Mutations in a nanobody designed against an ImmA/IrrE family metallo-endopeptidase

The target is an ImmA/IrrE family metallo-endopeptidase from Sporolactobacillus.

Target sequence: MSSRIDQIVAAHIKRFKTNDPFKIAAANNIMVKFWTFSNNEVFGIYRYERRNRFVFINRNLPISQQIFTCGHEVFHALYHTRMNTLFLSKNTLYPVGRFEREASEYSTKLLLYGISKNSDMTKESVCKEYGIPYEMQQYM

Starting nanobody (VHH), numbered sequentially: EVQLVESGGGQVETGGSLRLSCQASGSVSSIFYMAWFRQRPGKEREFVATILSSVPLTTYGSSVKGRFTISRDNAKSTVYLQMNSLKPEDTAVYYCYARQGGGRSWGQGTQVTVSS

All structures and binding outcomes described here are computational predictions, not measurements.

Mutant 1. For F32K, S54L and L57F together, predicted binding to the target is lower than for the starting design. Originally, binder Phe32 lies against target Asn19 and Asp20, binder Ser54 hydrogen-bonds to that same aspartate, and binder Leu57 meets target Phe34. The mutant cannot be placed reliably on the target. Leucine lacks the serine hydroxyl, which may matter, but the three effects cannot be separated.

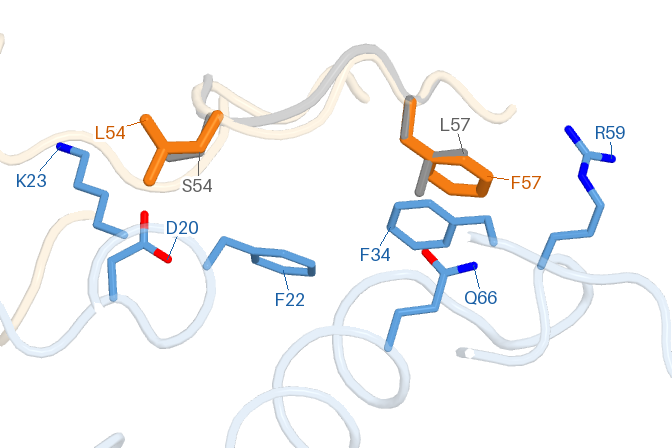
L57F and S54L, laid onto the starting pose near target Asp20, Phe22, Lys23 and Phe34, with old side chains gray, new ones orange and target residues blue. Throughout, dashed lines are the polar contacts of just the one model drawn; the discussion ignores those that don't recur across predictions.

Mutant 2. Computed scoring of S54Y against the target places it below the starting design. The small CDR2 serine hydrogen-bonds to target Asp20, whereas the tyrosine mutant has no dependable binding geometry. Tyrosine keeps a hydroxyl but carries it much farther from the backbone, probably too far to make the same bond.

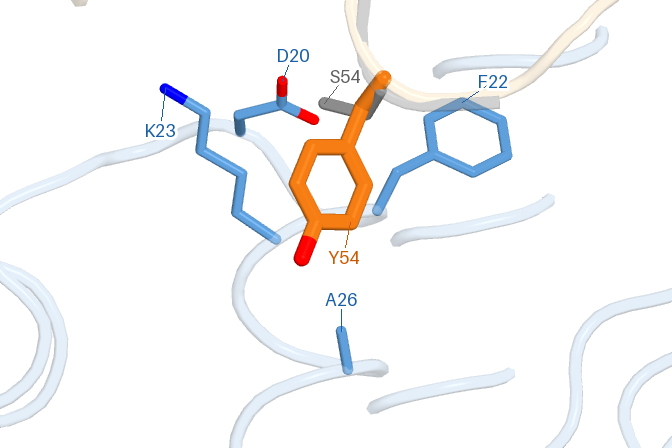
S54Y beside target Asp20, Phe22, Lys23 and Ala26.

Mutant 3. The modelled interaction with the target suffers when F32K, V55W and R99E are combined. These mutations replace the binder's phenylalanine at target Asn19 and Asp20, its valine at target Phe22 and Phe34, and its arginine at target Tyr130. The resulting complex is uncertain, so the lost ring, the added bulk and the reversed charge all remain possible causes.

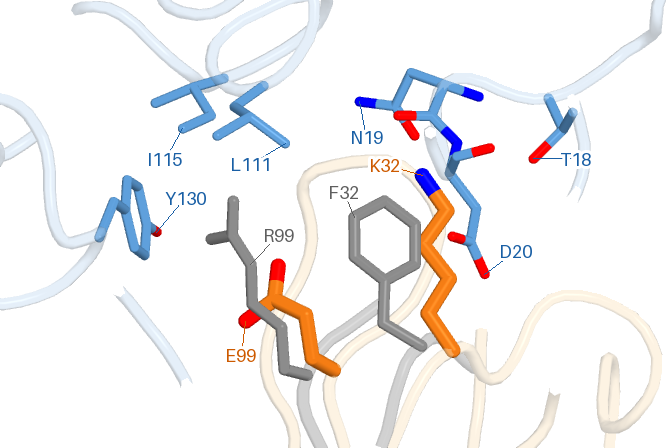
R99E and F32K, laid onto the starting pose near target Asn19, Asp20 and Tyr130.

Mutant 4. Applied to the starting binder, S54K is predicted to be detrimental to binding. Lysine could in principle replace the serine's hydrogen bond to target Asp20 with a salt bridge, but no convincing complex emerges. Its length may be unsuitable, or its charge may be repelled by nearby target Lys23.

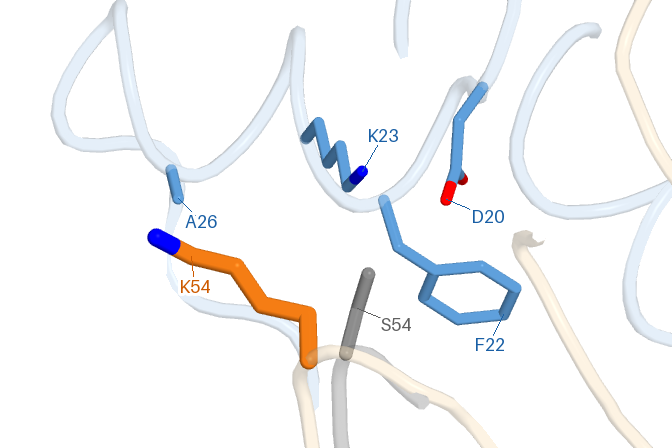
S54K with target Asp20, Phe22, Lys23 and Ala26.

Mutant 5. For Y33I, L57W and G102K, expected binding falls below that of the starting design. Before mutation, binder Tyr33 covers Ile63 and Ile67 on a target helix, binder Leu57 touches target Phe34, and binder Gly102 grazes target Asn19 and the loop from Tyr113 to Ile115. The new side chains cannot be located with confidence, and the contacts do not reveal which is responsible.

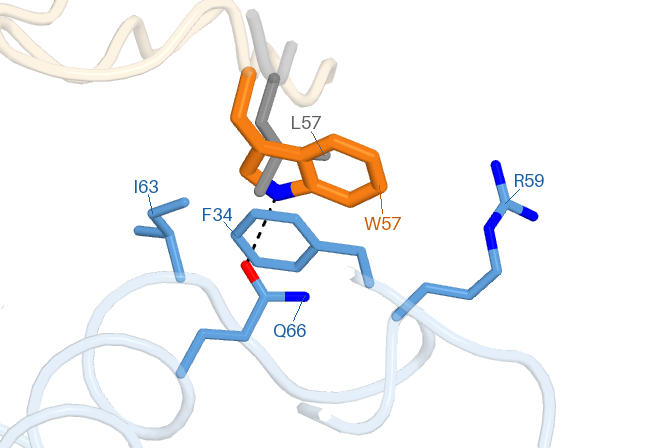
L57W among target Phe34, Arg59, Ile63 and Gln66.

Mutant 6. Scoring of G102L places its predicted binding below that of the starting design. The CDR3 glycine only brushes the target loop around Tyr113, yet giving it a hydrophobic side chain leaves the binding mode unresolved. Sparse contact need not mean free space: glycine may permit a close approach or a backbone conformation that larger residues disfavor.

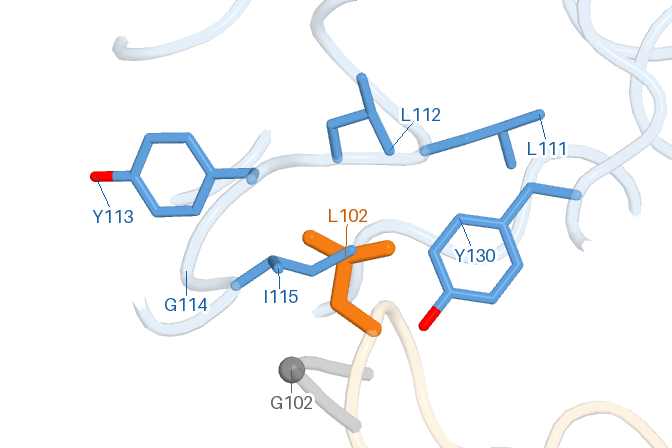
G102L, laid onto the starting pose beside target Tyr113, Gly114 and Ile115.

Mutant 7. The predicted interaction between the target and the G101R mutant suffers. Binder Gly101 makes only glancing contact with target Asn19, and the arginine mutant has no well-defined placement. A long, positively charged side chain may be a poor match for this patch, which lies near target Lys17.

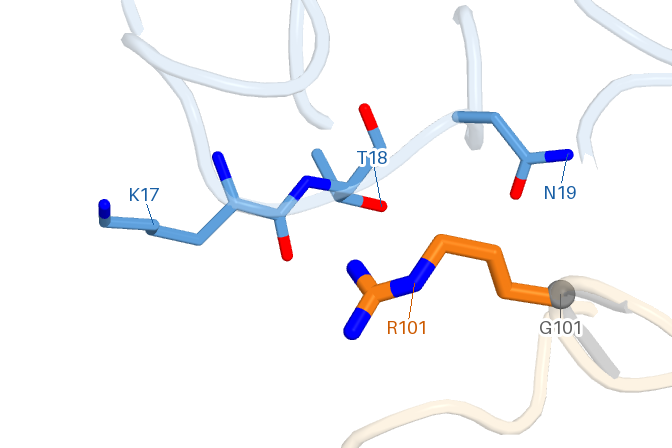
G101R, laid onto the starting pose near target Lys17, Thr18 and Asn19.

Mutant 8. Applied together, S29A, G102K and R104S are predicted to weaken binding. Binder Ser29 originally has a backbone hydrogen bond with target Lys23, while binder Arg104 rests against target Met121 and forms a salt bridge with target Glu129. The mutant's pose is unreliable. Serine cannot preserve the charge pair, a plausible cost, although the simultaneous loss of binder Gly102 could also contribute.

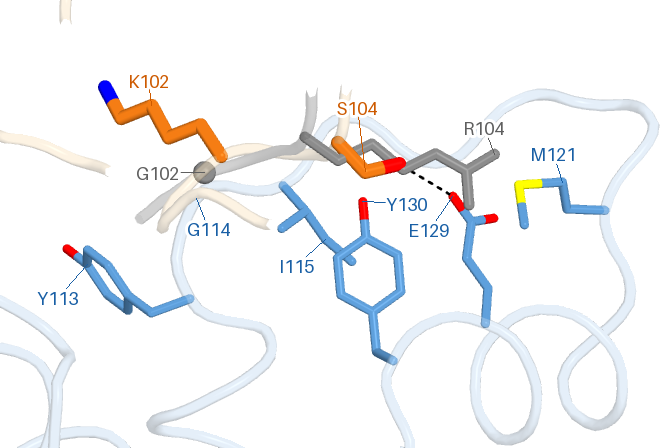
R104S and G102K with target Tyr113, Met121, Glu129 and Tyr130.

Mutant 9. For F32Y, Y33R and R99I, computed binding is lower, and the starting design remains the best design so far. The mutations alter both CDR1 rings, which contact target Asn19, Asp20, Ile63 and Ile67, and remove the CDR3 arginine that lies on target Tyr130. With no trustworthy model of the new contacts, the decline cannot be assigned to any one mutation.

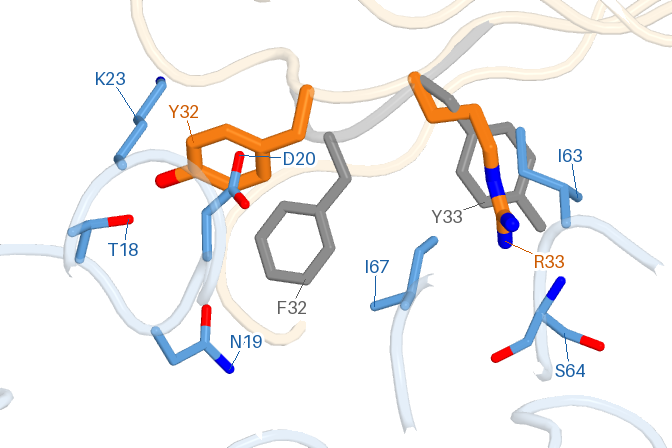
F32Y and Y33R, laid onto the starting pose near target Asn19, Asp20, Ile63, Ser64 and Ile67.

Mutant 10. Computed scoring of G101L places it far above the starting design. Where glycine scarcely reaches target Asn19, leucine packs against both that residue and target Ile13. Binder Gly102 gains a backbone-to-backbone hydrogen bond with target Tyr113, and binder Ser54 now touches target Lys23, although binder Tyr33 loses target Ile63. Unlike arginine, leucine appears to suit a partly hydrophobic patch, and it may help seat CDR3 against the target loop. G101L is carried forward.

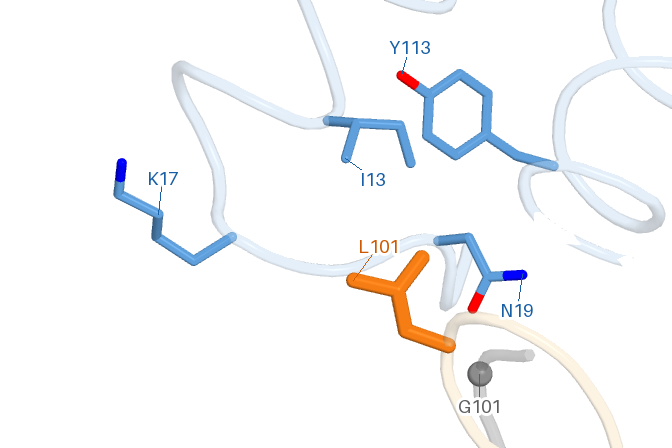
G101L among target Ile13, Lys17, Asn19 and Tyr113.

Mutant 11. The modelled interaction suffers greatly when S54N is added to the best design so far. The binder's serine hydrogen-bonds to target Asp20 and sits against target Lys23; with asparagine, no reliable arrangement is found. Even a modestly larger polar residue fails to substitute, suggesting that the site depends on the size and hydroxyl position of serine, which is retained.

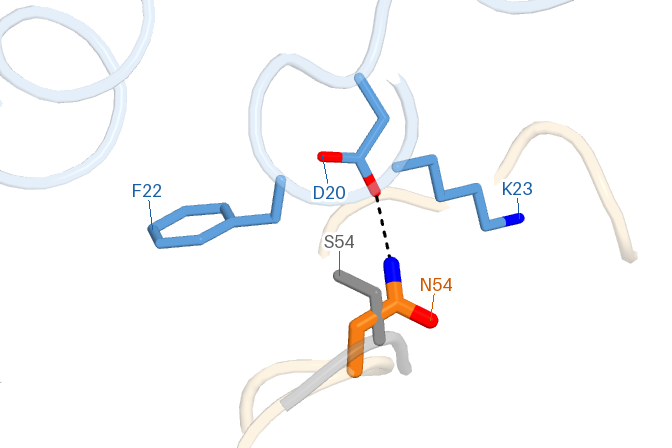
S54N next to target Asp20, Phe22 and Lys23.

Mutant 12. Applied to the G101L binder, L57Y is predicted to be highly beneficial for binding. Tyrosine preserves the leucine's contact with target Phe34 and adds both packing and a hydrogen bond with target Gln66. Binder Phe47 and Thr59 come into contact with target Ile63, while binder Leu52 loses it. A ring tipped with a hydroxyl seems well matched to a site that offers an aromatic residue beside an amide. L57Y joins G101L in the best design so far.

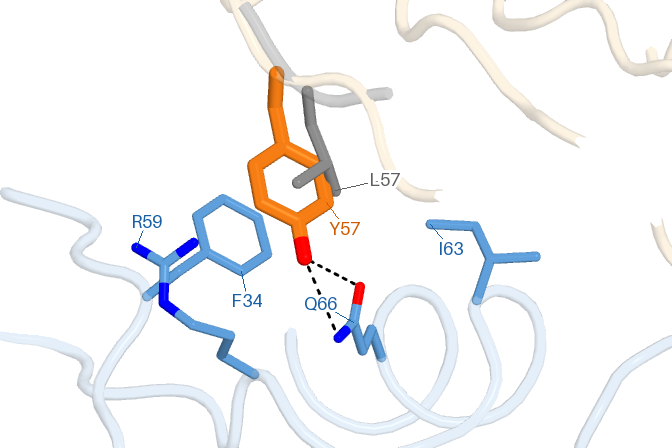
L57Y with target Phe34, Arg59, Ile63 and Gln66.

Mutant 13. For F32L, Y97G and R104W, predicted binding is much lower than for the best design so far. In that design, binder Phe32 contacts target Asn19, Asp20, Ile67 and Leu111, while binder Tyr97 and Arg104 hold target Glu129 by a hydrogen bond and a salt bridge, respectively. The mutant yields no credible pose. Removing both partners of the glutamate is a likely cost, but it cannot be separated from the loss of the ring at position 32. None of these mutations is kept.

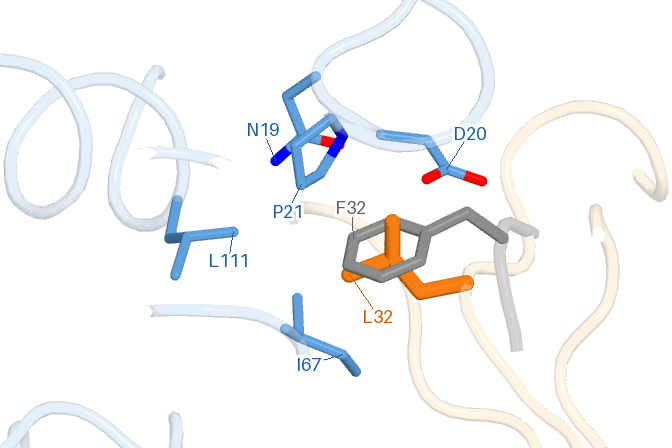
F32L among target Asn19, Asp20, Ile67 and Leu111.

Mutant 14. Computed scoring of Y57Q places it far below the best design so far. Glutamine still touches target Phe34 and hydrogen-bonds to target Gln66, but no longer packs against the latter. Binder Phe47 loses target Ile63 and binder Leu101 loses target Ile13, while binder Leu52 gains target Ile63 and Ile67 and binder Val55 gains target Phe34. The hydrogen bond alone thus appears insufficient without the broad, rigid ring. Binder Tyr57 stays.

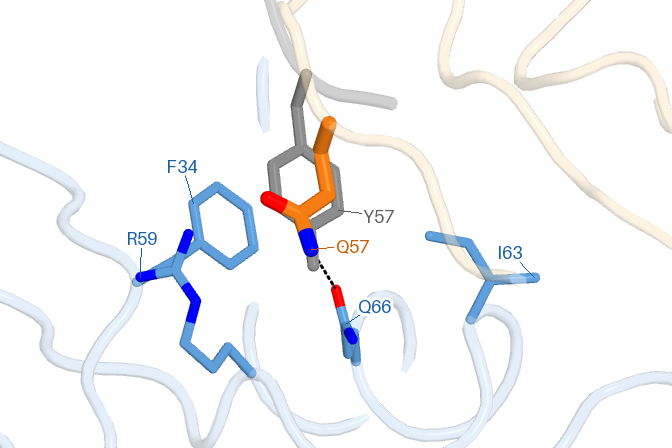
Y57Q beside target Phe34, Arg59, Ile63 and Gln66.

Mutant 15. The predicted interaction benefits when F32Y, Y33R and Q100F are added to the best design so far, and all three are kept. Binder Tyr32 retains contact with target Asp20 and Ile67 but gives up target Asn19 and Leu111. Binder Arg33 still lies against target Ile67 and adds a hydrogen bond to target Ser64. Binder Phe100, like the glutamine it replaces, only skims target Asn19. Elsewhere, binder Leu52 gains target Ile63 and Ile67, and binder Tyr57 also reaches target Ile63. Fuller coverage of this helix may explain the gain, though no single mutation can be credited. F32Y and Y33R also occur in mutant 9, so the opposite outcomes could reflect the different third mutation, the presence of G101L and L57Y, or both.

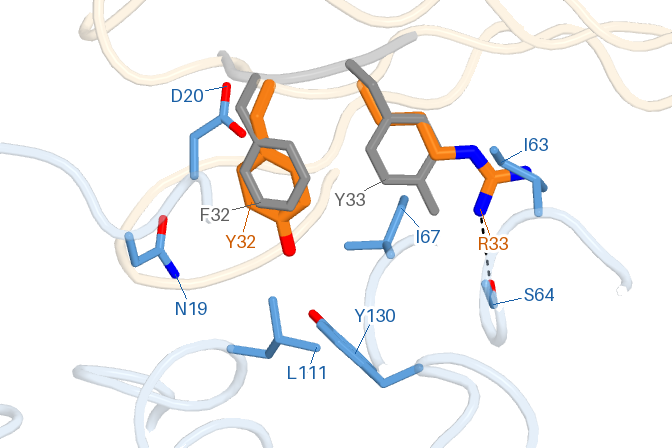
F32Y and Y33R with target Asp20, Ile63, Ser64 and Ile67.

The best design overall is mutant 15, which carries F32Y, Y33R, L57Y, Q100F and G101L. Its interface is modelled with confidence, and its predicted binding is far better than that of the starting design.

Final sequence: EVQLVESGGGQVETGGSLRLSCQASGSVSSIYRMAWFRQRPGKEREFVATILSSVPYTTYGSSVKGRFTISRDNAKSTVYLQMNSLKPEDTAVYYCYARFLGGRSWGQGTQVTVSS

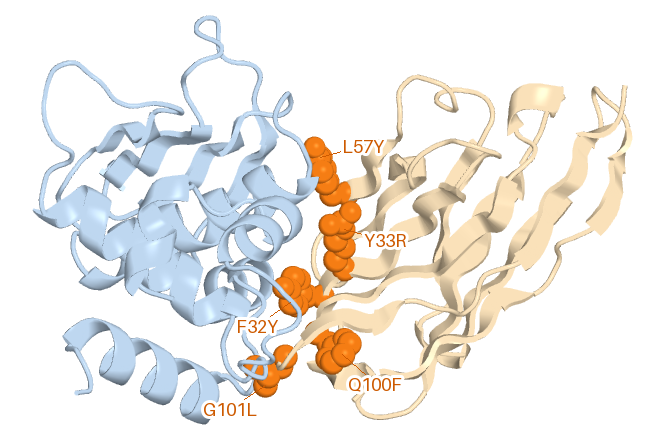
The whole final complex, with the target pale blue, the binder pale orange and the side chains that differ from the start as orange spheres.

Against this target, the predictions favor hydrophobic packing combined with well-placed polar groups, most clearly at binder positions 101 and 57. Position 101 favors a nonpolar side chain, leucine, against target Ile13, Asn19 and Tyr113. Position 57 favors tyrosine, which offers both a ring for target Phe34 and Ile63 and a hydrogen bond for target Gln66. Small residues are preferred at binder Ser54, which bonds to target Asp20, and binder Gly102, whose backbone pairs with that of target Tyr113.

Support for the other positions is less direct, since none is mutated alone. The favored model has an aromatic residue at binder position 32 against target Asp20 and Ile67, and arginines at 33 and 99 that hydrogen-bond to target Ser64. Binder Thr50, Leu52 and Val55 together cover target Phe22, Ile63 and Ile67, while binder Tyr97 and Arg104 supply a hydrogen-bond donor and a positive charge for target Glu129. In the binder, the predictions disfavor larger residues at 54 or 102, arginine at 101, glutamine in place of the ring at 57 and, more tentatively, mutations that strip target Glu129 of its partners.